Substitutions in an antibody Fv modelled against a putative Se/S carrier domain

The target is a putative Se/S carrier protein-like domain-containing protein from Syntrophomonadaceae, possibly a single domain of it.

Target sequence: MSNLIKAEKYALFTFNTTSHALKAEKVLKALGAEFLIVPTLREISSSCGLSVKLSWENIEKYYNDLLENKVPVEGVFRVEKEGKKNNITKIEMA

Starting Fv: VH: QVQLLESGAVLARPGTSVKISCKASGFKFTFHYMHWVKQRPGQGLEWIGGNDIQKDEKMYDPKFQGRVTITADTSTSTVFMELSSLRSEDTAVYYCARGYKTYFNYWGQGTLVTVSS VL: DIQMTQSPSSLSASVGDRVTITCKASQDIDKFLSWYQQKPEKAPKSLIYYTDLLQDGVPSRFSGSGSGTDYTLTISSLQPEDFATYYCLQGYSTPFTFGGGTKVEIK

Predicted structure:
């Protein structure tokens, strides 16, 4: 958990609505997942200002968890801090 | 289709060991915990332990720790439970269950282990 | 270890009845409580996790509630296929522990 707070390499899930983001939080907590709720990065265009922050290794697992629980995810992004800037890559999920 | 297929019934003598298997299909094996649950005839359910497959981390009820070993083979999507120093109270159905850290969502059919005197 | 006290141990009910089953934990389990249904000589079936979240495919007549130490499974209108034994499980702290079960029988 503390490692995710300080992580310079992480992933974000974005959501279409606040209701979707809050349901994602409840589902992931229910599963015992390792995540944080954070403000969506300014560099990312999103309908909701809340995002789920997670480790890169958990992208596929947690995306599948949300899909199975009927929680739509708007977008999936990998983020890597490079100096003062974020290097952001959108991931297309299958 | 999520399926968990356990190995067949076992008749064992006291003091010996048994190793039962649970073959998983229909889901990404490494995305889940695999748990083992004991049920003695006419009795309730008792959690034995679990395995975070991705991290290969084990959790055990202390009552079984030292006698039970949970292992997994990701190449065959199979989880195993070995119980040693068998006693008559080990006669039970043993279920494997797929789930998460905190709960189970799919169950195997159960393996009857009978420990004869 | 967290003790789970499930009550009643058995009950008799008719089709259409509202059935309530409770589990009481010996300490706060922060809503990490799940419910399972088991019919004779069958594997358990998962119903509810995290107090009130229904597993996919579970009928809406099943609901869960609670917080802290006190949790409840409710069947709003009992159906013939609901006669079974029900178990709660706390998943908050290892060892994970089941309640003793509640057998729901036809009246």
């Amino acid at each position: 958990m503390s490692n995710l707070i300080k992580a310079e390499k992480y992933a974000l899930f974005t959501f279409n609505t606040t209701s979707h983001a809050l349901k994602a939080e409840k589902v992931l907590k229910a599963l015992g997942a390792e995540f944080l709720i954070v403000p969506t990065l300014r560099e990312i265009s999103s309908s909701c200002g809340l995002s789920v922050k997670l480790s890169w290794e958990n992208i596929e697992k947690y995306y599948n968890d949300l899909l199975e629980n009927k929680v739509p995810v708007e977008g999936v992004f990998r983020v890597e801090k490079e100096g003062k800037k974020n290097n952001i890559t959108k991931i297309e999920m299958a | 289709q999520v399926q968990l297929l356990e190995s067949g019934a076992v008749l064992a003598r006291p003091g010996t060991s048994v190793k039962i298997s649970c073959k998983a299909s229909g889901f990404k094996f490494t995305f889940h915990y695999m748990h083992w649950v004991k049920q003695r005839p006419g009795q309730g359910l008792e959690w034995i332990g679990g395995n975070d497959i991705q991290k290969d981390e084990k959790m055990y009820d202390p009552k079984f720790q030292g006698r039970v070993t949970i292992t997994a083979d990701t190449s065959t999507s199979t989880v195993f439970m070995e119980l040693s120093s068998l006693r008559s109270e080990d006669t039970a159905v043993y279920y494997c269950a797929r789930g998460y850290k905190t709960y189970f969502n799919y169950w195997g059919q159960g393996t009857l282990v009978t420990v004869s005197s | 270890d967290i003790q789970m006290t499930q009550s009643p141990s058995s009950l008799s009910a008719s089709v259409g009845d509202r059935v309530t089953i409770t589990c009481k934990a010996s300490q706060d389990i922060d809503k990490f409580l799940s419910w399972y249904q088991q019919k004779p000589e069958k594997a358990p079936k998962s119903l509810i996790y995290y107090t009130d979240l229904l597993q996919d495919g579970v009928p809406s007549r099943f609901s869960g509630s609670g917080s802290g130490t006190d949790y409840t499974l409710t069947i709003s209108s009992l159906q013939p296929e609901d006669f079974a034994t029900y178990y709660c499980l706390q998943g908050y702290s290892t060892p994970f522990t089941f309640g003793g079960g509640t057998k729901v029988e036809i009246k």

The site is largely helical. An exposed nonpolar patch, A30 and L31, is accompanied by charged and polar residues, including K26, K29, E60, K61 and D65, with E34 and K70 in loops. Target residues carry no prefix, while H: and L: mark the antibody's heavy and light chains, each numbered sequentially. All structures and shifts in binding are computed, and none has been checked by experiment. Each variant is compared with the parent, the best design so far, and replaces it only if it does better.

With H:F31T and H:Y100F together, predicted affinity falls. In CDR-H1, H:F31 lies against E60, K61 and N64, whereas threonine reaches only K61. In CDR-H3, phenylalanine keeps the packing of H:Y100 on L31 and D65 but lacks the hydroxyl that bonds to D65. Either loss may matter, and a new salt bridge from H:D52 to K61 does not compensate.

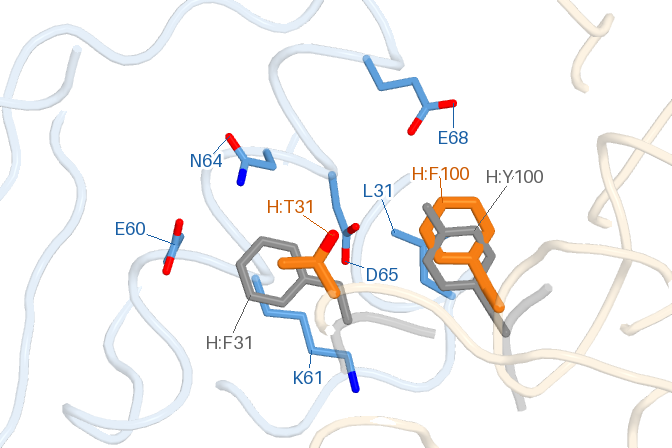
H:Y100F and H:F31T near L31, E60, K61, N64, D65 and E68, with old side chains gray, new ones orange and target residues blue. Here and below, any dashes link polar atoms that lie close in one sampled model; the description keeps to bonds found in a majority of the models.

The pair H:R98G and L:L53K is strongly disfavored by the calculation, which finds no reliable binding pose. H:R98 only grazes E68 in the parent, but glycine may loosen CDR-H3. In CDR-L2, L:L53 rests on K26, where another lysine could be repelled.

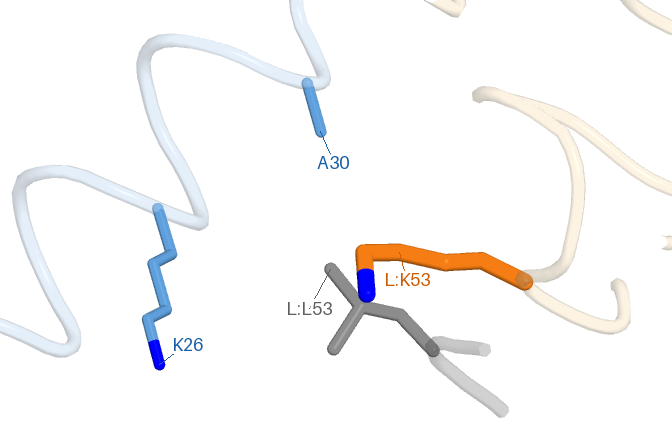
L:L53K with target K26 and A30.

Combining H:K101D and H:Y103V in CDR-H3 makes predicted affinity fall sharply, and the complex cannot be placed with confidence. In the parent, H:K101 brushes L31 and H:Y103 packs against it. Reversing a charge and removing a ring could each disturb the loop's fit over this leucine.

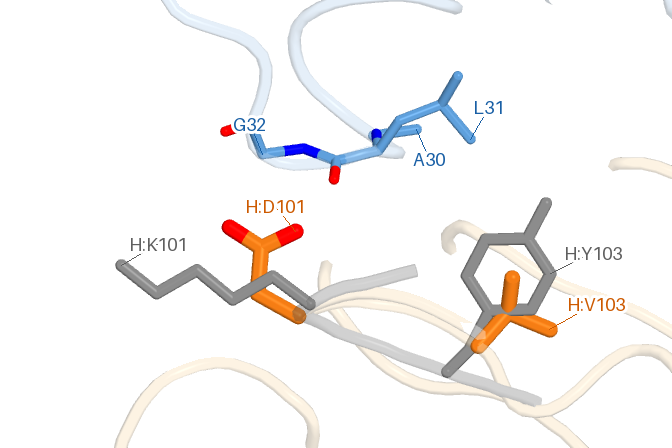
H:Y103V and H:K101D, laid onto the parent's pose, with A30, L31 and G32.

When H:F31R accompanies L:Y49E, the modelled interface deteriorates severely, leaving no dependable pose. The parent's H:F31 covers E60, K61 and N64, while the framework residue L:Y49 packs on A30 and hydrogen-bonds to N69. Both rings give way to charged groups, which are probably costly to bury there.

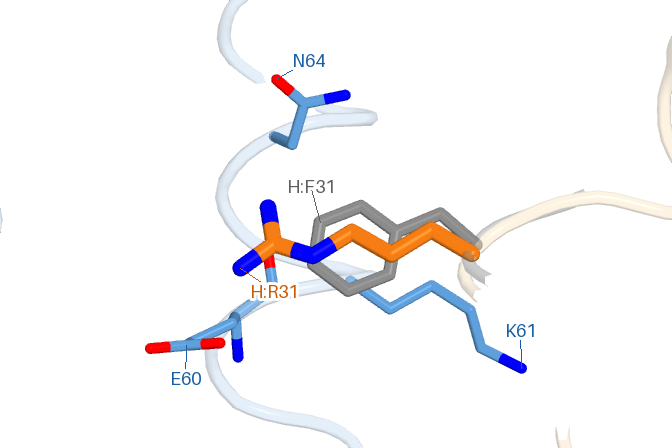
H:F31R, laid onto the parent's pose, with E60, K61 and N64.

H:Y100T with H:T102V leaves predicted affinity about the same. Threonine at H:100 gives up D65 but still packs on L31 and bonds to its backbone. Valine at H:102 exchanges a hydrogen bond to the A30 backbone for packing on L31 and G32, while L:Y50 and L:D52 lose touch with K26. Gains and losses appear to cancel.

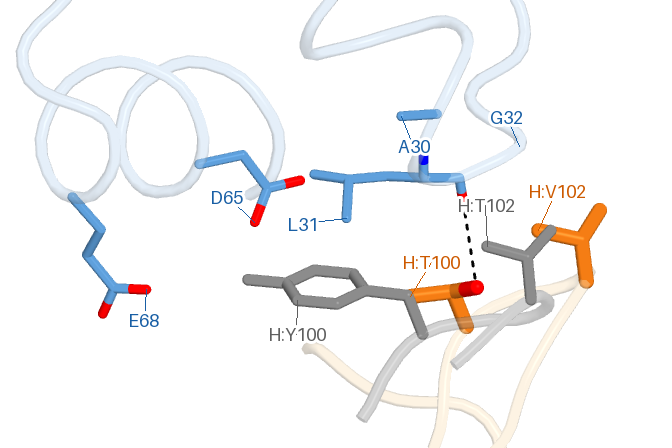
H:Y100T and H:T102V with A30, L31, G32, D65 and E68.

The single substitution H:T102Y is neither favored nor disfavored by the calculation. Packing on L31 and G32 again replaces the bond to the A30 backbone, and H:Y100 turns from D65 to hydrogen-bond with E68. Position H:102 seems to accept either a polar anchor or nonpolar contact.

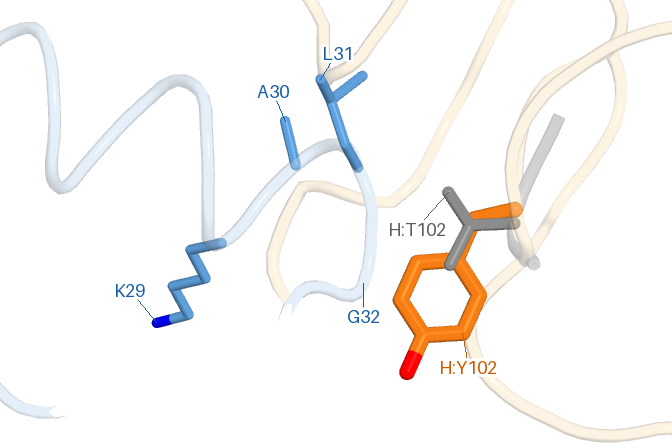
H:T102Y with K29, A30, L31 and G32.

With H:Y103H, predicted affinity rises, and this variant becomes the parent. The smaller histidine ring packs on L31 as tyrosine does, while H:Y100 loses its hydrogen bond and packing with D65. These contacts do not explain the gain.

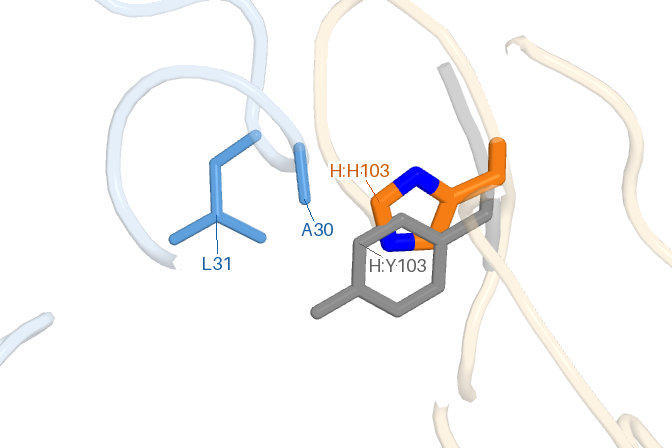
H:Y103H with A30 and L31.

Introducing L:Y50E and L:L53V into CDR-L2 causes a steep fall in predicted affinity, with no trustworthy pose. In this parent, L:Y50 lies over K29 and A30, whereas L:L53 only skims K26 and A30. Loss of the aromatic cover is the likelier cause, although the substitutions are not tested separately.

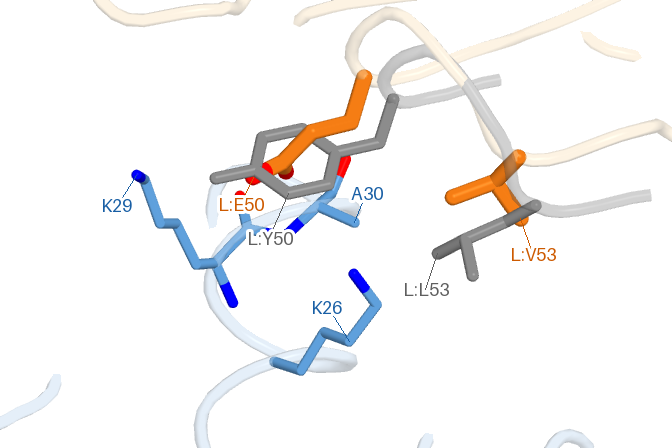
L:Y50E and L:L53V with K26, K29 and A30.

For H:K101M with L:Y49Q, the modelled interface deteriorates greatly and its geometry becomes uncertain. H:K101 has little contact with L31 to lose, but L:Y49 packs on A30, and a flexible polar glutamine may replace that ring poorly. An indirect effect of methionine on CDR-H3 is also possible.

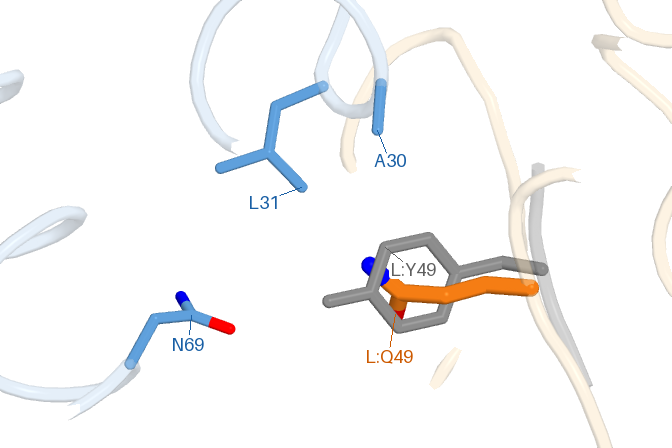
L:Y49Q, laid onto the parent's pose, with A30, L31 and N69.

H:F31K together with H:Q54R is heavily disfavored by the calculation. Lysine forms a salt bridge with E60 and a backbone hydrogen bond to K61, but the ring's packing on E60, K61 and N64 is gone. In CDR-H2, arginine keeps the glutamine's bond to the E57 backbone and adds one to N58, while H:K55 loses its salt bridge with E34. The new polar contacts apparently cannot repay these losses.

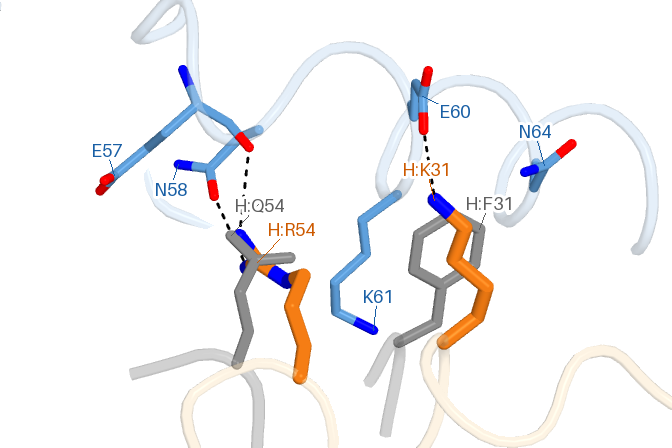
H:F31K and H:Q54R with E57, N58, E60, K61 and N64.

With H:H32Y and H:K55R, the modelled interface improves, and both pass into the parent. Histidine at H:32 in CDR-H1 has no stable target contact, whereas the longer tyrosine hydrogen-bonds to N64 and E68. At H:55 in CDR-H2, arginine retains the lysine's salt bridge with E34 and also engages E57, as its broad guanidinium group allows. Either or both could account for the gain.

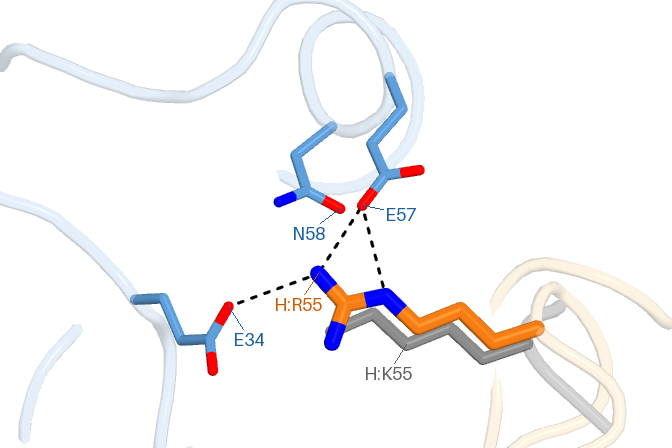
H:K55R with E34, E57 and N58.

Pairing H:F31N with L:Y50W makes predicted affinity fall markedly. Asparagine scarcely reaches K61 and N64, against which phenylalanine packs, and H:Y32 loses its bond to N64. Tryptophan extends the tyrosine's coverage of K29 and A30 to K26, and contacts appear from H:K28 to E60 and from H:R55 to N58. Weakened CDR-H1 packing is a plausible cause, though the bulkier tryptophan cannot be excluded.

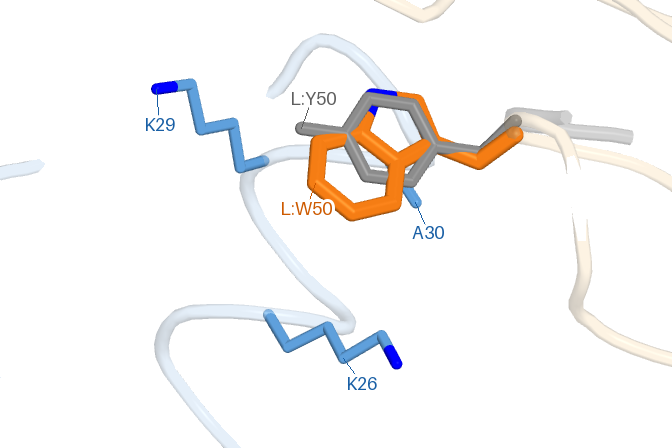
L:Y50W with K26, K29 and A30.

L:F32Y, in CDR-L1, has little effect on predicted affinity. Phenylalanine packs on K29 and A30, while tyrosine keeps the A30 contact and hydrogen-bonds to the K29 backbone instead. The exchange seems to be an even one.

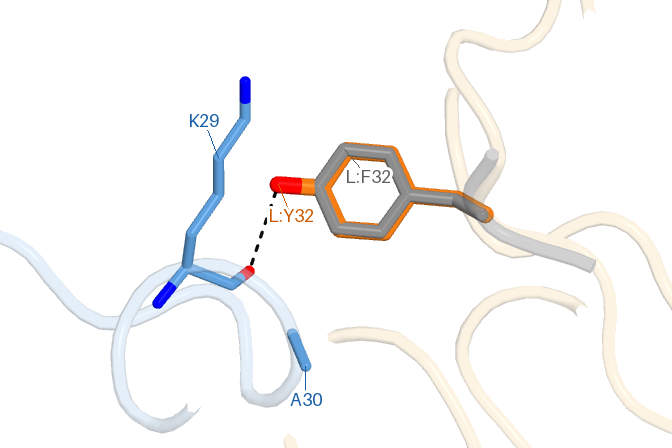
L:F32Y with K29 and A30.

On its own, H:Y100F leaves the modelled interface essentially unchanged. Both rings pack on L31, and in this parent the hydroxyl has no target partner to lose. This points toward H:F31T as the cause of the first variant's decline, although H:Y100 is still bonded to D65 in that earlier parent.

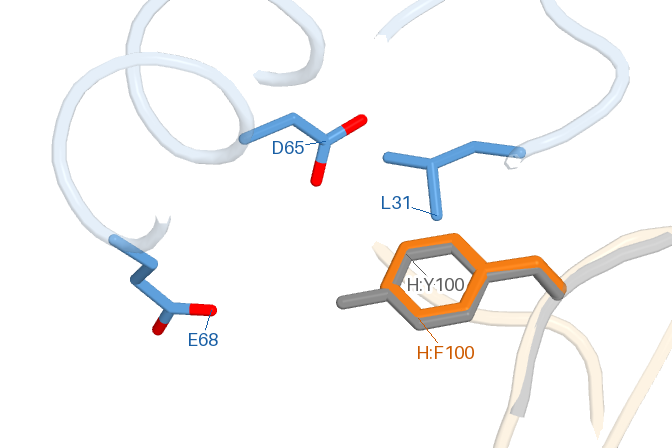
H:Y100F with L31, D65 and E68.

The combination of H:Q54R and L:Y49F is favored by the calculation, and both are kept. Arginine trades the bond to the E57 backbone for a hydrogen bond to N58 and packing on K61. Phenylalanine gives up the bond to N69 but packs on L31 as well as A30, and H:Y100 gains a bond to E68. Neither substitution can be credited alone, but the presence of H:Q54R here suggests that its earlier failure owes more to H:F31K.

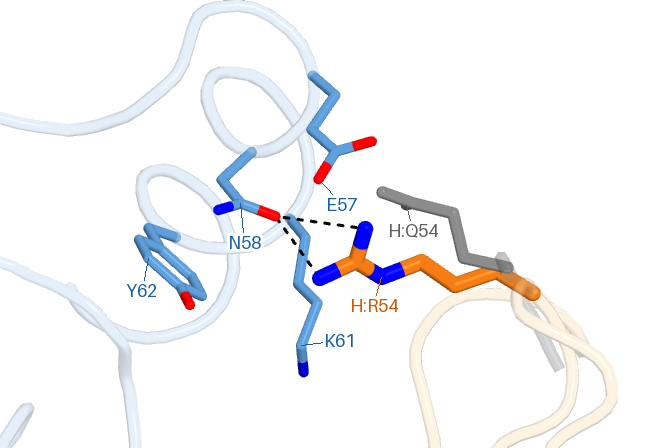
H:Q54R with E57, N58, K61 and Y62.

This variant is the best overall, carrying H:H32Y, H:Q54R, H:K55R, H:Y103H and L:Y49F. Its interface is modelled with confidence, and its predicted affinity is far above that of the starting Fv.

Final Fv: VH: QVQLLESGAVLARPGTSVKISCKASGFKFTFYYMHWVKQRPGQGLEWIGGNDIRRDEKMYDPKFQGRVTITADTSTSTVFMELSSLRSEDTAVYYCARGYKTHFNYWGQGTLVTVSS VL: DIQMTQSPSSLSASVGDRVTITCKASQDIDKFLSWYQQKPEKAPKSLIFYTDLLQDGVPSRFSGSGSGTDYTLTISSLQPEDFATYYCLQGYSTPFTFGGGTKVEIK

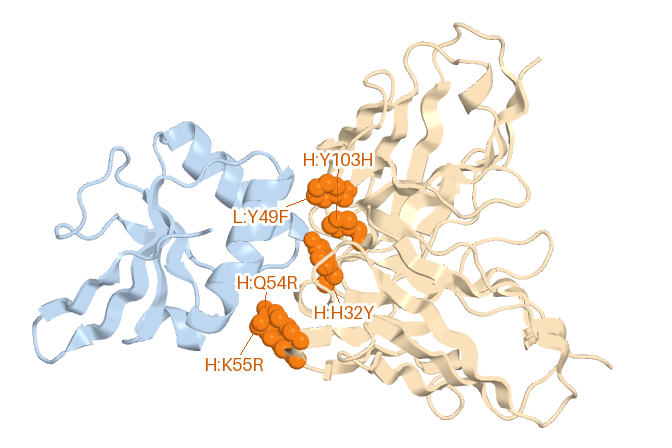
The final complex, with the target pale blue, the binder pale orange and side chains that differ from the start as orange spheres.

For this target, the predictions favor rings over the patch from K29 to L31: phenylalanine or tyrosine at L:32 and L:49, tyrosine at L:50 and histidine at H:103. Positions H:100 and H:102 are more permissive, with every tolerated side chain keeping contact with A30 or L31. Against E60, K61 and N64, the calculations favor phenylalanine at H:31, supported by tyrosine at H:32 bonding to N64 and E68. Around these contacts, the best model uses complementary charge, with H:R55 facing E34 and E57, H:R54 reaching N58, and H:K28 facing E60, while L:D30, L:D52 and L:D56 meet K29, K26 and K70, respectively. The main thing to avoid is a charged or small polar side chain in place of the rings at H:31, L:49 and L:50, even where it offers a salt bridge. Every such variant is predicted to bind more weakly, although each also carries a second substitution.